The target is a DUF1836 domain-containing protein from Flavobacterium.

Target sequence: MNKEIIEKVTKSCNEIFADQKNYKLPDEYNYGHLPLCVIDSIFSIGVKYEAVKNVVNRFCDHYKIDKSSNTEELTTSHFLELMEQQTVQELAENIYKNRQRTSTVSGILKSEAVVLFLKVLQKYKVESLNDIDKIITNDQFEIEIKKISGQKSGISLQYFFMLAGSDDLIKPDRMILRFLENILEEKVSLNDCQVILTGVTEQLKNNGFNITAKKLDNLIWNYQRDIQTDSPTIQDDTL

Starting minibinder sequence: NSDDDEELFAAVLDIFFRLAREHGAGLPETEFNDAVLELARELGFDVELALDYAEHIYRAGMAQARRRAARQ

All structures and effects described here come from computation, not from experiment.

## Design 1: Glu6Met and Gln64Leu

For Glu6Met with Gln64Leu, predicted binding to the target is lower. In helix 1, Met6 keeps glutamate's contact with target Ile45 and adds Ile155. In helix 3, Leu64 lies against target Gly165 and Asp167 but cannot make glutamine's hydrogen bond to the target's Leu163 backbone. That loss may outweigh the added packing, and the starting binder remains the current lead.

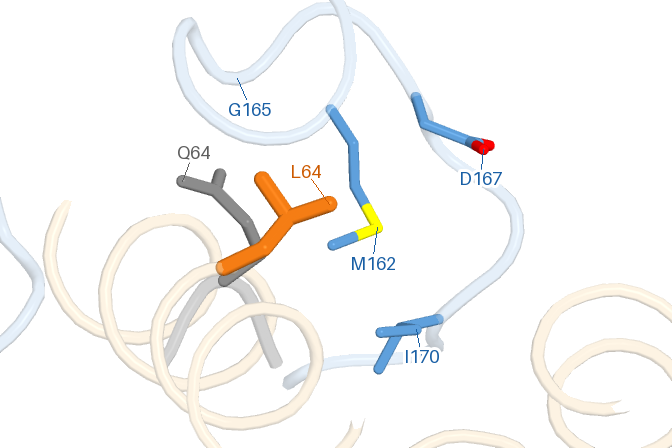
Gln64Leu, with the old side chain in gray, the new one in orange, and target Met162, Gly165, Asp167 and Ile170 in blue. Throughout, dashed lines are the polar contacts of just the one model drawn; a bond that most other predictions lack is treated as absent in the text.

## Design 2: Asp52Met

The Asp52Met variant looks, by prediction, like a worse binder than the current lead. Asp52, in helix 3, rests against target Lys48 and Tyr49 and hydrogen-bonds to the latter's backbone. The variant cannot be placed reliably on the target, so its contacts are unknown, but a short polar anchor probably matters here.

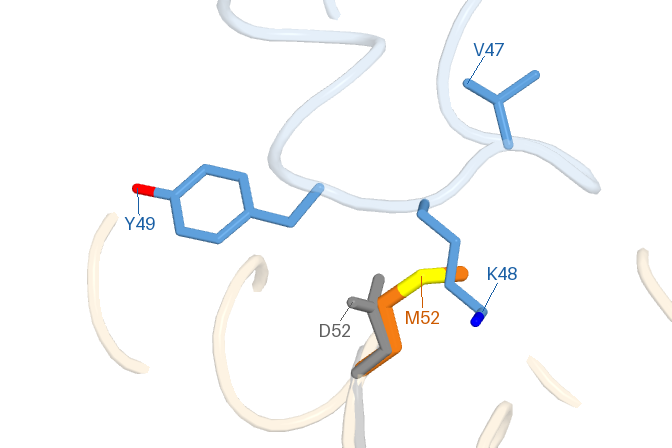
Asp52Met laid onto the earlier pose, beside target Val47, Lys48 and Tyr49.

## Design 3: Ala60His

The Ala60His variant's modelled grip on the target is tighter than before. Ala60, in helix 3, scarcely reaches target Tyr159, Met162 and Leu163. Histidine fits against target Tyr29, Tyr31, Tyr49 and Leu163, and hydrogen-bonds to Tyr49 and the Tyr29 backbone. The binder shifts, bringing its Arg59 onto target Tyr29. A polar ring seems well suited to this underfilled, tyrosine-rich space, and the design becomes the current lead.

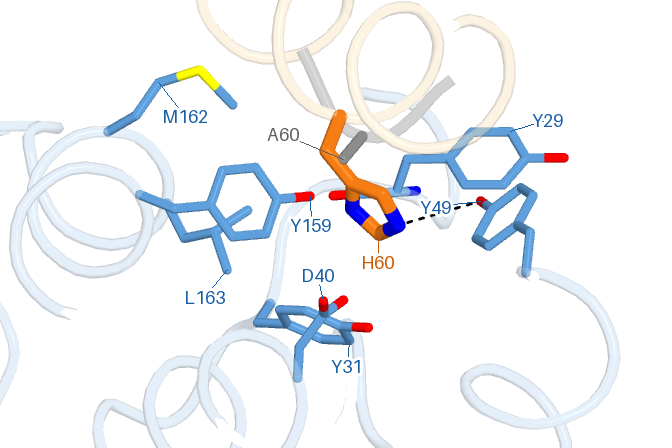
Ala60His among target Tyr29, Tyr31, Tyr49 and Leu163.

## Design 4: Phe17Met and Glu55Tyr

The binder is altered by Phe17Met and Glu55Tyr, and its predicted grip is thereby loosened. Met17, in helix 1, keeps target Gln158 but trades Met162 for Leu169. Tyr55, in helix 3, touches target Tyr49 as glutamate did. The binder moves, so that its Ile57 gains target Tyr159 while its His60 loses Tyr49, a possible source of the decline. Neither swap is kept.

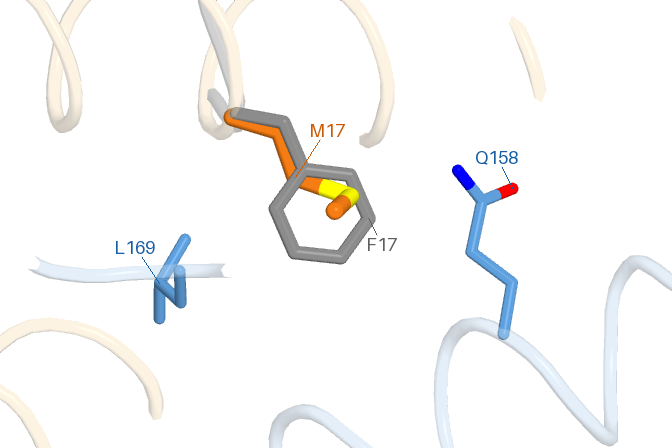
Phe17Met beside target Gln158 and Leu169.

## Design 5: Leu13Lys, Phe17Asp and Arg71Tyr

When you put Leu13Lys, Phe17Asp and Arg71Tyr into the binder, computed affinity falls. Lys13 exchanges target Gln158 for Met162 while keeping Tyr159, and Asp17 loses phenylalanine's hold on target Gln158 and Met162. Tyr71 finds target Asn222 in the shifted pose. Placing charges on a largely hydrophobic face of helix 1 probably costs more than this returns, and the swaps are dropped.

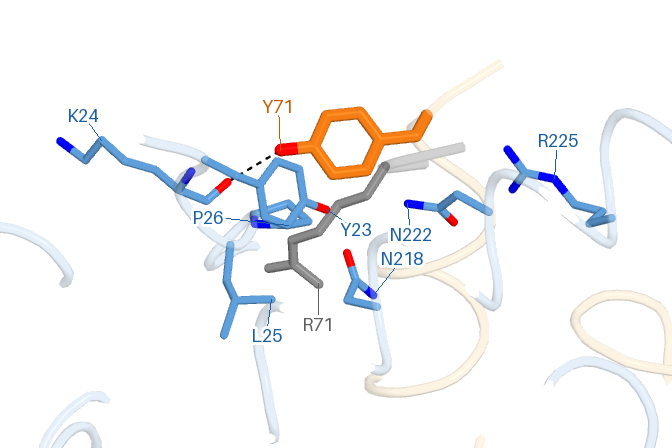
Arg71Tyr near target Asn218, Asn222 and Arg225.

## Design 6: Ser2Asp, Glu6Val and Arg59Leu

Together, Ser2Asp, Glu6Val and Arg59Leu are expected to strengthen the complex. Ser2 had no stable partner, whereas Asp2 meets target Ser103 and hydrogen-bonds to the side chain and backbone of Thr104. Val6 gives up glutamate's hydrogen bond to target Ser153 and only grazes Ile45. Leu59 keeps target Tyr29 and adds Tyr49, a natural setting for a nonpolar side chain. The credit cannot be divided, and all three swaps enter the current lead.

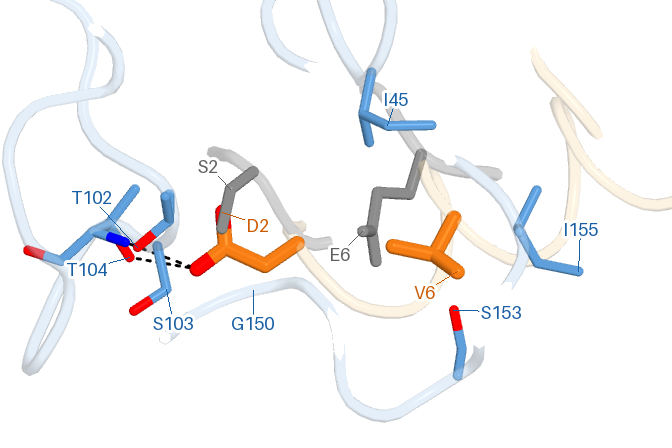
Glu6Val and Ser2Asp near target Ile45, Ser103, Thr104 and Ser153.

## Design 7: His60Met and Gln64Trp

For His60Met with Gln64Trp, predicted binding is much lower. Met60 still touches target Tyr29, Tyr31 and Leu163, but histidine's hydrogen bonds are gone. Trp64 rests on target Met162 in place of glutamine's bonds to Asn30 and the Leu163 backbone. The binder shifts, breaking the salt bridge from its Arg66 to target Asp27. Bulk apparently cannot replace these polar links, and the current lead stands.

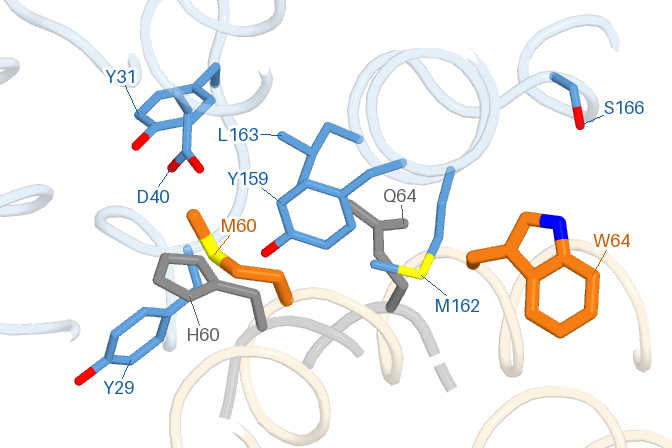
His60Met and Gln64Trp near target Tyr29, Tyr31, Met162 and Leu163.

## Design 8: Leu59Gly and Gln64Arg

The variant with Leu59Gly and Gln64Arg is predicted to be a far worse binder than the current lead. Glycine removes leucine's packing on target Tyr29 and Tyr49 and may also destabilize the helix. Arg64, though polar, reproduces none of glutamine's hydrogen bonds. In the altered pose, binder His60 loses target Tyr49 as well. Both swaps are discarded.

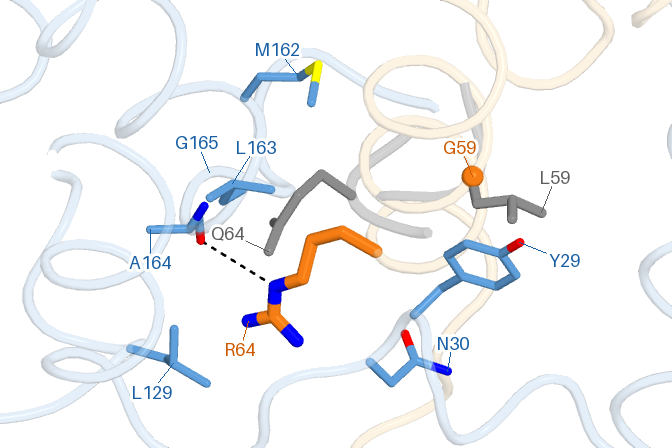
Gln64Arg and Leu59Gly near target Tyr29, Asn30, Leu163 and Gly165.

## Design 9: Phe9Leu, Glu55Ile and Ala63Lys

With Phe9Leu, Glu55Ile and Ala63Lys, the modelled grip is much looser than before. In the current lead, Phe9 of helix 1 nestles among target Ser44, Ile45, Ile155 and Tyr159, while Glu55 touches target Tyr49 and Ala63 touches Tyr29. The variant has no trustworthy pose. Leucine may underfill the ring's site, or lysine may crowd alanine's, but the causes cannot be separated and nothing is kept.

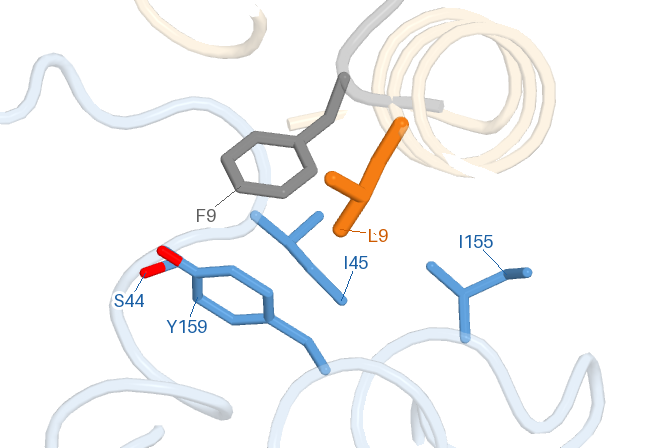
Phe9Leu among target Ser44, Ile45, Ile155 and Tyr159.

## Design 10: Glu48Gln, Ala63Val and Arg68Met

Glu48Gln, Ala63Val and Arg68Met alter helix 3, and the predicted grip is thereby greatly loosened. Gln48 loses a faint contact with target Lys48, and Val63 only brushes target Tyr29, where alanine sat closely. Met68 gives up arginine's salt bridge and backbone hydrogen bond to target Asp167 without finding another partner. The binder also shifts, parting its Arg66 from target Asp27. These uncompensated losses probably add up, and the current lead stays.

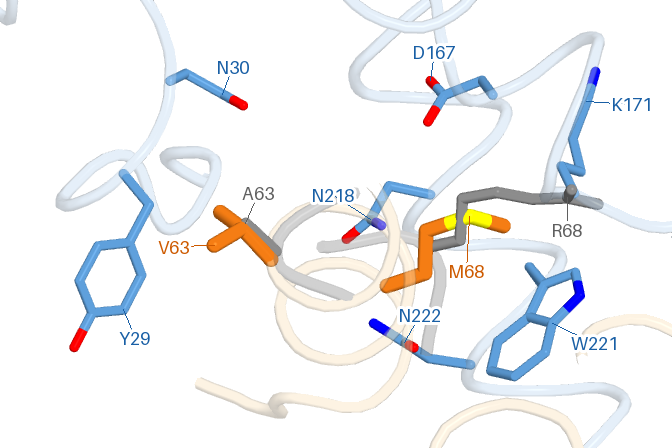
Arg68Met and Ala63Val near target Tyr29, Asn30 and Asp167.

## Design 11: Gln64Phe

When you put Gln64Phe into the binder, computed affinity falls sharply. The ring touches target Gly165 but cannot hydrogen-bond to Asn30 or the Leu163 backbone. As the binder moves, its Arg66 loses target Asp27 and its Arg68 loses packing on Asp167. This lone swap, which is dropped, suggests that glutamine's amide helps hold the end of helix 3 in place.

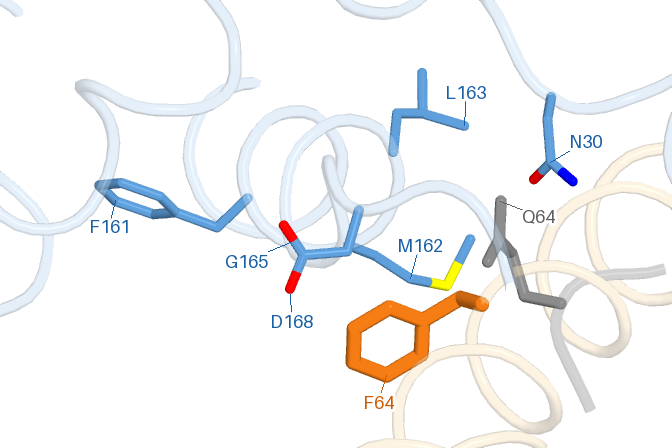
Gln64Phe near target Asn30, Leu163 and Gly165.

## Design 12: His56Lys

His56Lys is expected to leave the complex about as strong as before. His56, in helix 3, hydrogen-bonds to target Asp40 and Tyr159 and lies against Ser44, Tyr49 and Val52. Lysine loses target Val52, but forms a salt bridge with Asp40 and hydrogen bonds with Ser44 and Tyr159. Either donor seems to satisfy this pocket, and the current lead retains histidine.

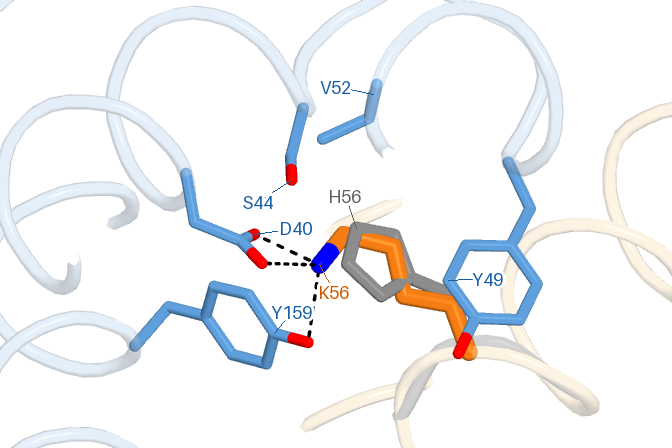
His56Lys among target Asp40, Ser44, Tyr49, Val52 and Tyr159.

## Design 13: Leu13Phe and Gln72Arg

For Leu13Phe with Gln72Arg, predicted binding is lower. Phe13 adds target Ile155 and Met162 to leucine's Gln158 and Tyr159, while the binder's last residue has no lasting contact in either form. However, the pose changes: binder Phe17 loses target Gln158 and Met162, and binder Arg66 leaves target Asp27 for a spot near the like-charged Arg225. The larger ring may gain contacts at its neighbor's expense. Neither swap is retained.

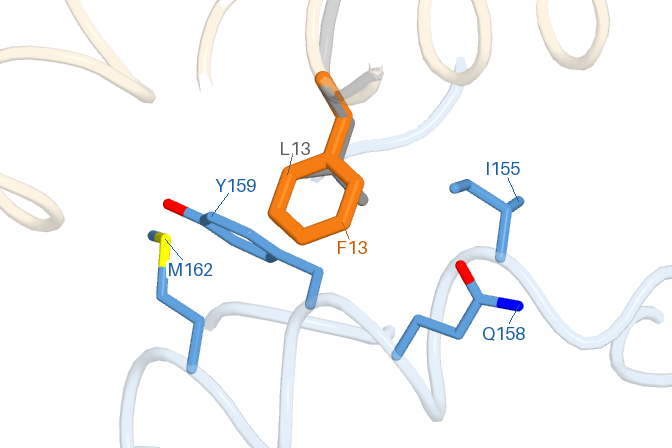
Leu13Phe beside target Ile155, Gln158, Tyr159 and Met162.

## Design 14: Tyr53Phe and His56Val

The variant with Tyr53Phe and His56Val looks, in the model, like a far worse binder than the current lead. Phe53, in helix 3, touches target Gly46 and Val47 but lacks the hydroxyl that bonded to the Gly46 backbone. Val56 keeps only target Tyr49, leaving Asp40 without its binder partner. Binder Asp2 also slips off target Thr104. Lost hydrogen bonds are the likely cost, and both swaps are dropped.

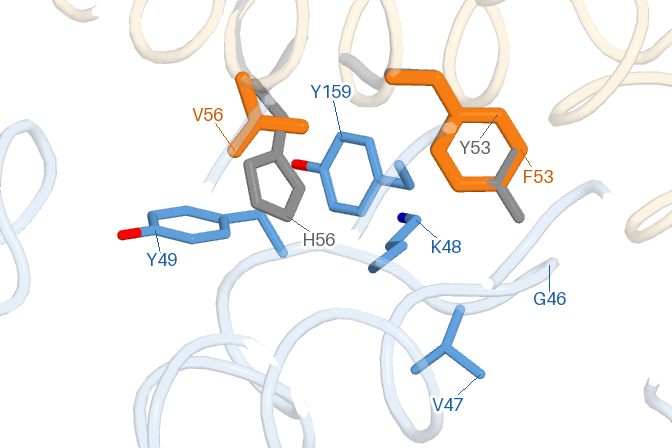
His56Val and Tyr53Phe near target Gly46, Val47, Tyr49 and Tyr159.

## Design 15: Phe9Tyr, His56Ile and Leu59Glu

With Phe9Tyr, His56Ile and Leu59Glu, the predicted grip is far looser than before. No dependable pose emerges, so only the old contacts offer clues. Tyrosine adds a hydroxyl near target Ile45 and Ile155, isoleucine cannot hydrogen-bond to target Asp40, and glutamate brings charge to target Tyr29 and Tyr49. Any could be responsible, and the current lead is unchanged.

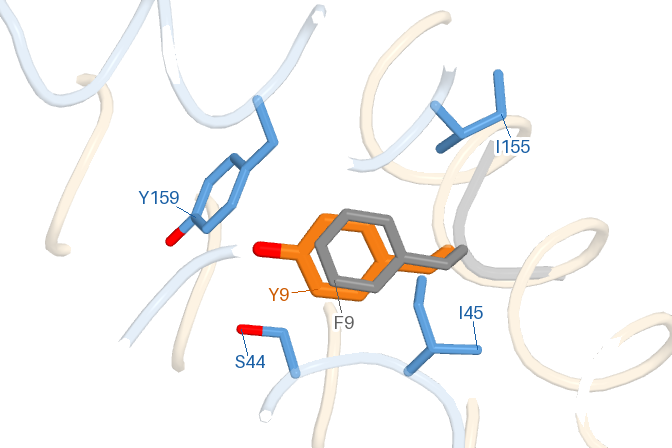
Phe9Tyr laid onto the earlier pose, among target Ser44, Ile45, Ile155 and Tyr159.

## Design 16: Asp5Glu, Leu59Ala and Ala63Val

The binder receives Asp5Glu, Leu59Ala and Ala63Val, and its computed grip is greatly loosened. Glu5, in helix 1, touches target Gly46 as aspartate did. Ala59 keeps target Tyr49 but loses Tyr29, while Val63 meets both Tyr29 and Asn30. The binder shifts, and its His60 also loses packing on target Tyr29. A larger side chain at 59 and a small one at 63 may fit that tyrosine better, and the current lead keeps this arrangement.

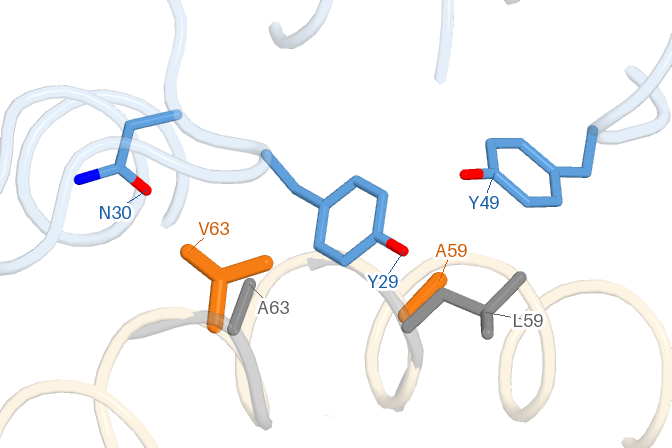
Ala63Val and Leu59Ala beside target Tyr29, Asn30 and Tyr49.

## Design 17: Ala10Gly and Arg68Ile

When you put Ala10Gly and Arg68Ile into the binder, predicted affinity rises. Gly10, in helix 1, retains little of alanine's contact with target Ile155. Ile68 gives up target Asp167 but, unlike the earlier methionine, finds a nonpolar partner in Ile170. The binder resettles, with its Val6 on target Ile45, its Arg18 on target Trp221 and its Gln64 also bonding to the target's Gly165 backbone. The gain may come from this overall fit, and both swaps join the current lead.

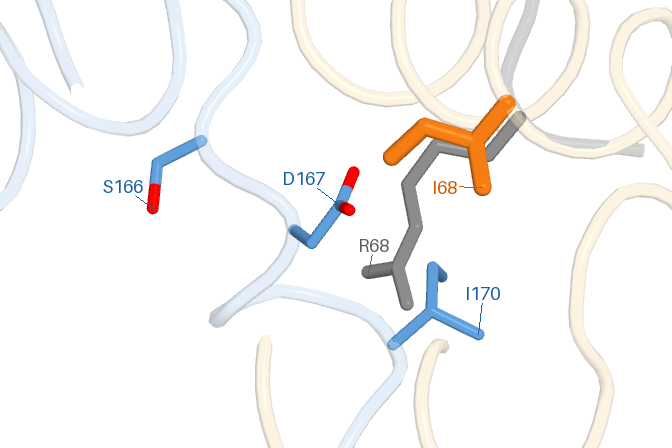
Arg68Ile near target Ser166, Asp167 and Ile170.

## Design 18: Phe17Leu, His56Lys and Gln64Phe

Together, Phe17Leu, His56Lys and Gln64Phe are expected to weaken the complex. Leu17 loses target Met162, Lys56 again pairs with target Asp40, and Phe64 trades glutamine's hydrogen bonds for contact with target Met162. The shifted binder also loses salt bridges from its Arg21 and Arg66 to target Asp217 and Asp27. The earlier single swaps point to Gln64Phe more than to His56Lys, and the current lead stands.

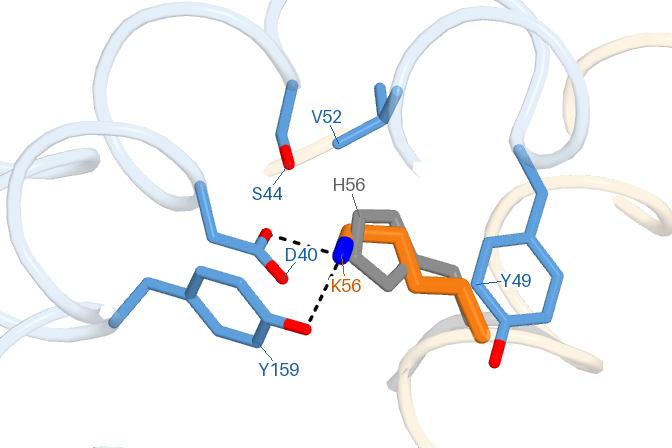
His56Lys beside target Asp40, Ser44, Tyr49 and Tyr159.

## What the target asks of a binder

Design 17 is the best overall, carrying Ser2Asp, Glu6Val, Ala10Gly, Arg59Leu, Ala60His and Arg68Ile. It is predicted to bind far better than the starting binder, with a confidently modelled interface.

Final sequence: NDDDDVELFGAVLDIFFRLAREHGAGLPETEFNDAVLELARELGFDVELALDYAEHIYLHGMAQARRIAARQ

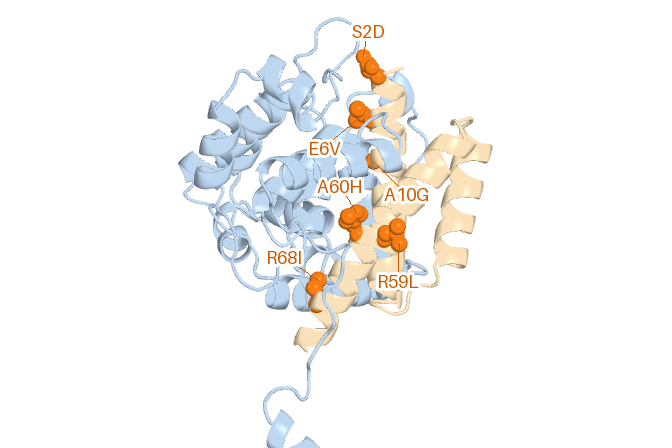
The final complex, with the target in pale blue, the binder in pale orange and the changed side chains as orange spheres.

On helix 3, the predictions favor precisely placed polar groups: Asp52 at the target's Tyr49 backbone, histidine or lysine at 56 facing target Asp40, His60 among the target's tyrosines, and Gln64 at target Asn30 and the Leu163 and Gly165 backbones. Swaps made in combination also support Tyr53 at target Gly46, Leu59 and a small Ala63 at target Tyr29, and Ile68 at target Ile170.

On helix 1, they favor hydrophobic Phe9, Leu13 and Phe17 against the target surface around Ile45, Tyr159 and Met162, with Asp2 reaching target Thr104, though none was tested alone.

The predictions argue against replacing the hydrogen-bonding side chains at 52, 56, 60 and 64 with nonpolar ones, putting charge on the hydrophobic face of helix 1, shrinking Leu59, or adding bulk that displaces neighboring contacts.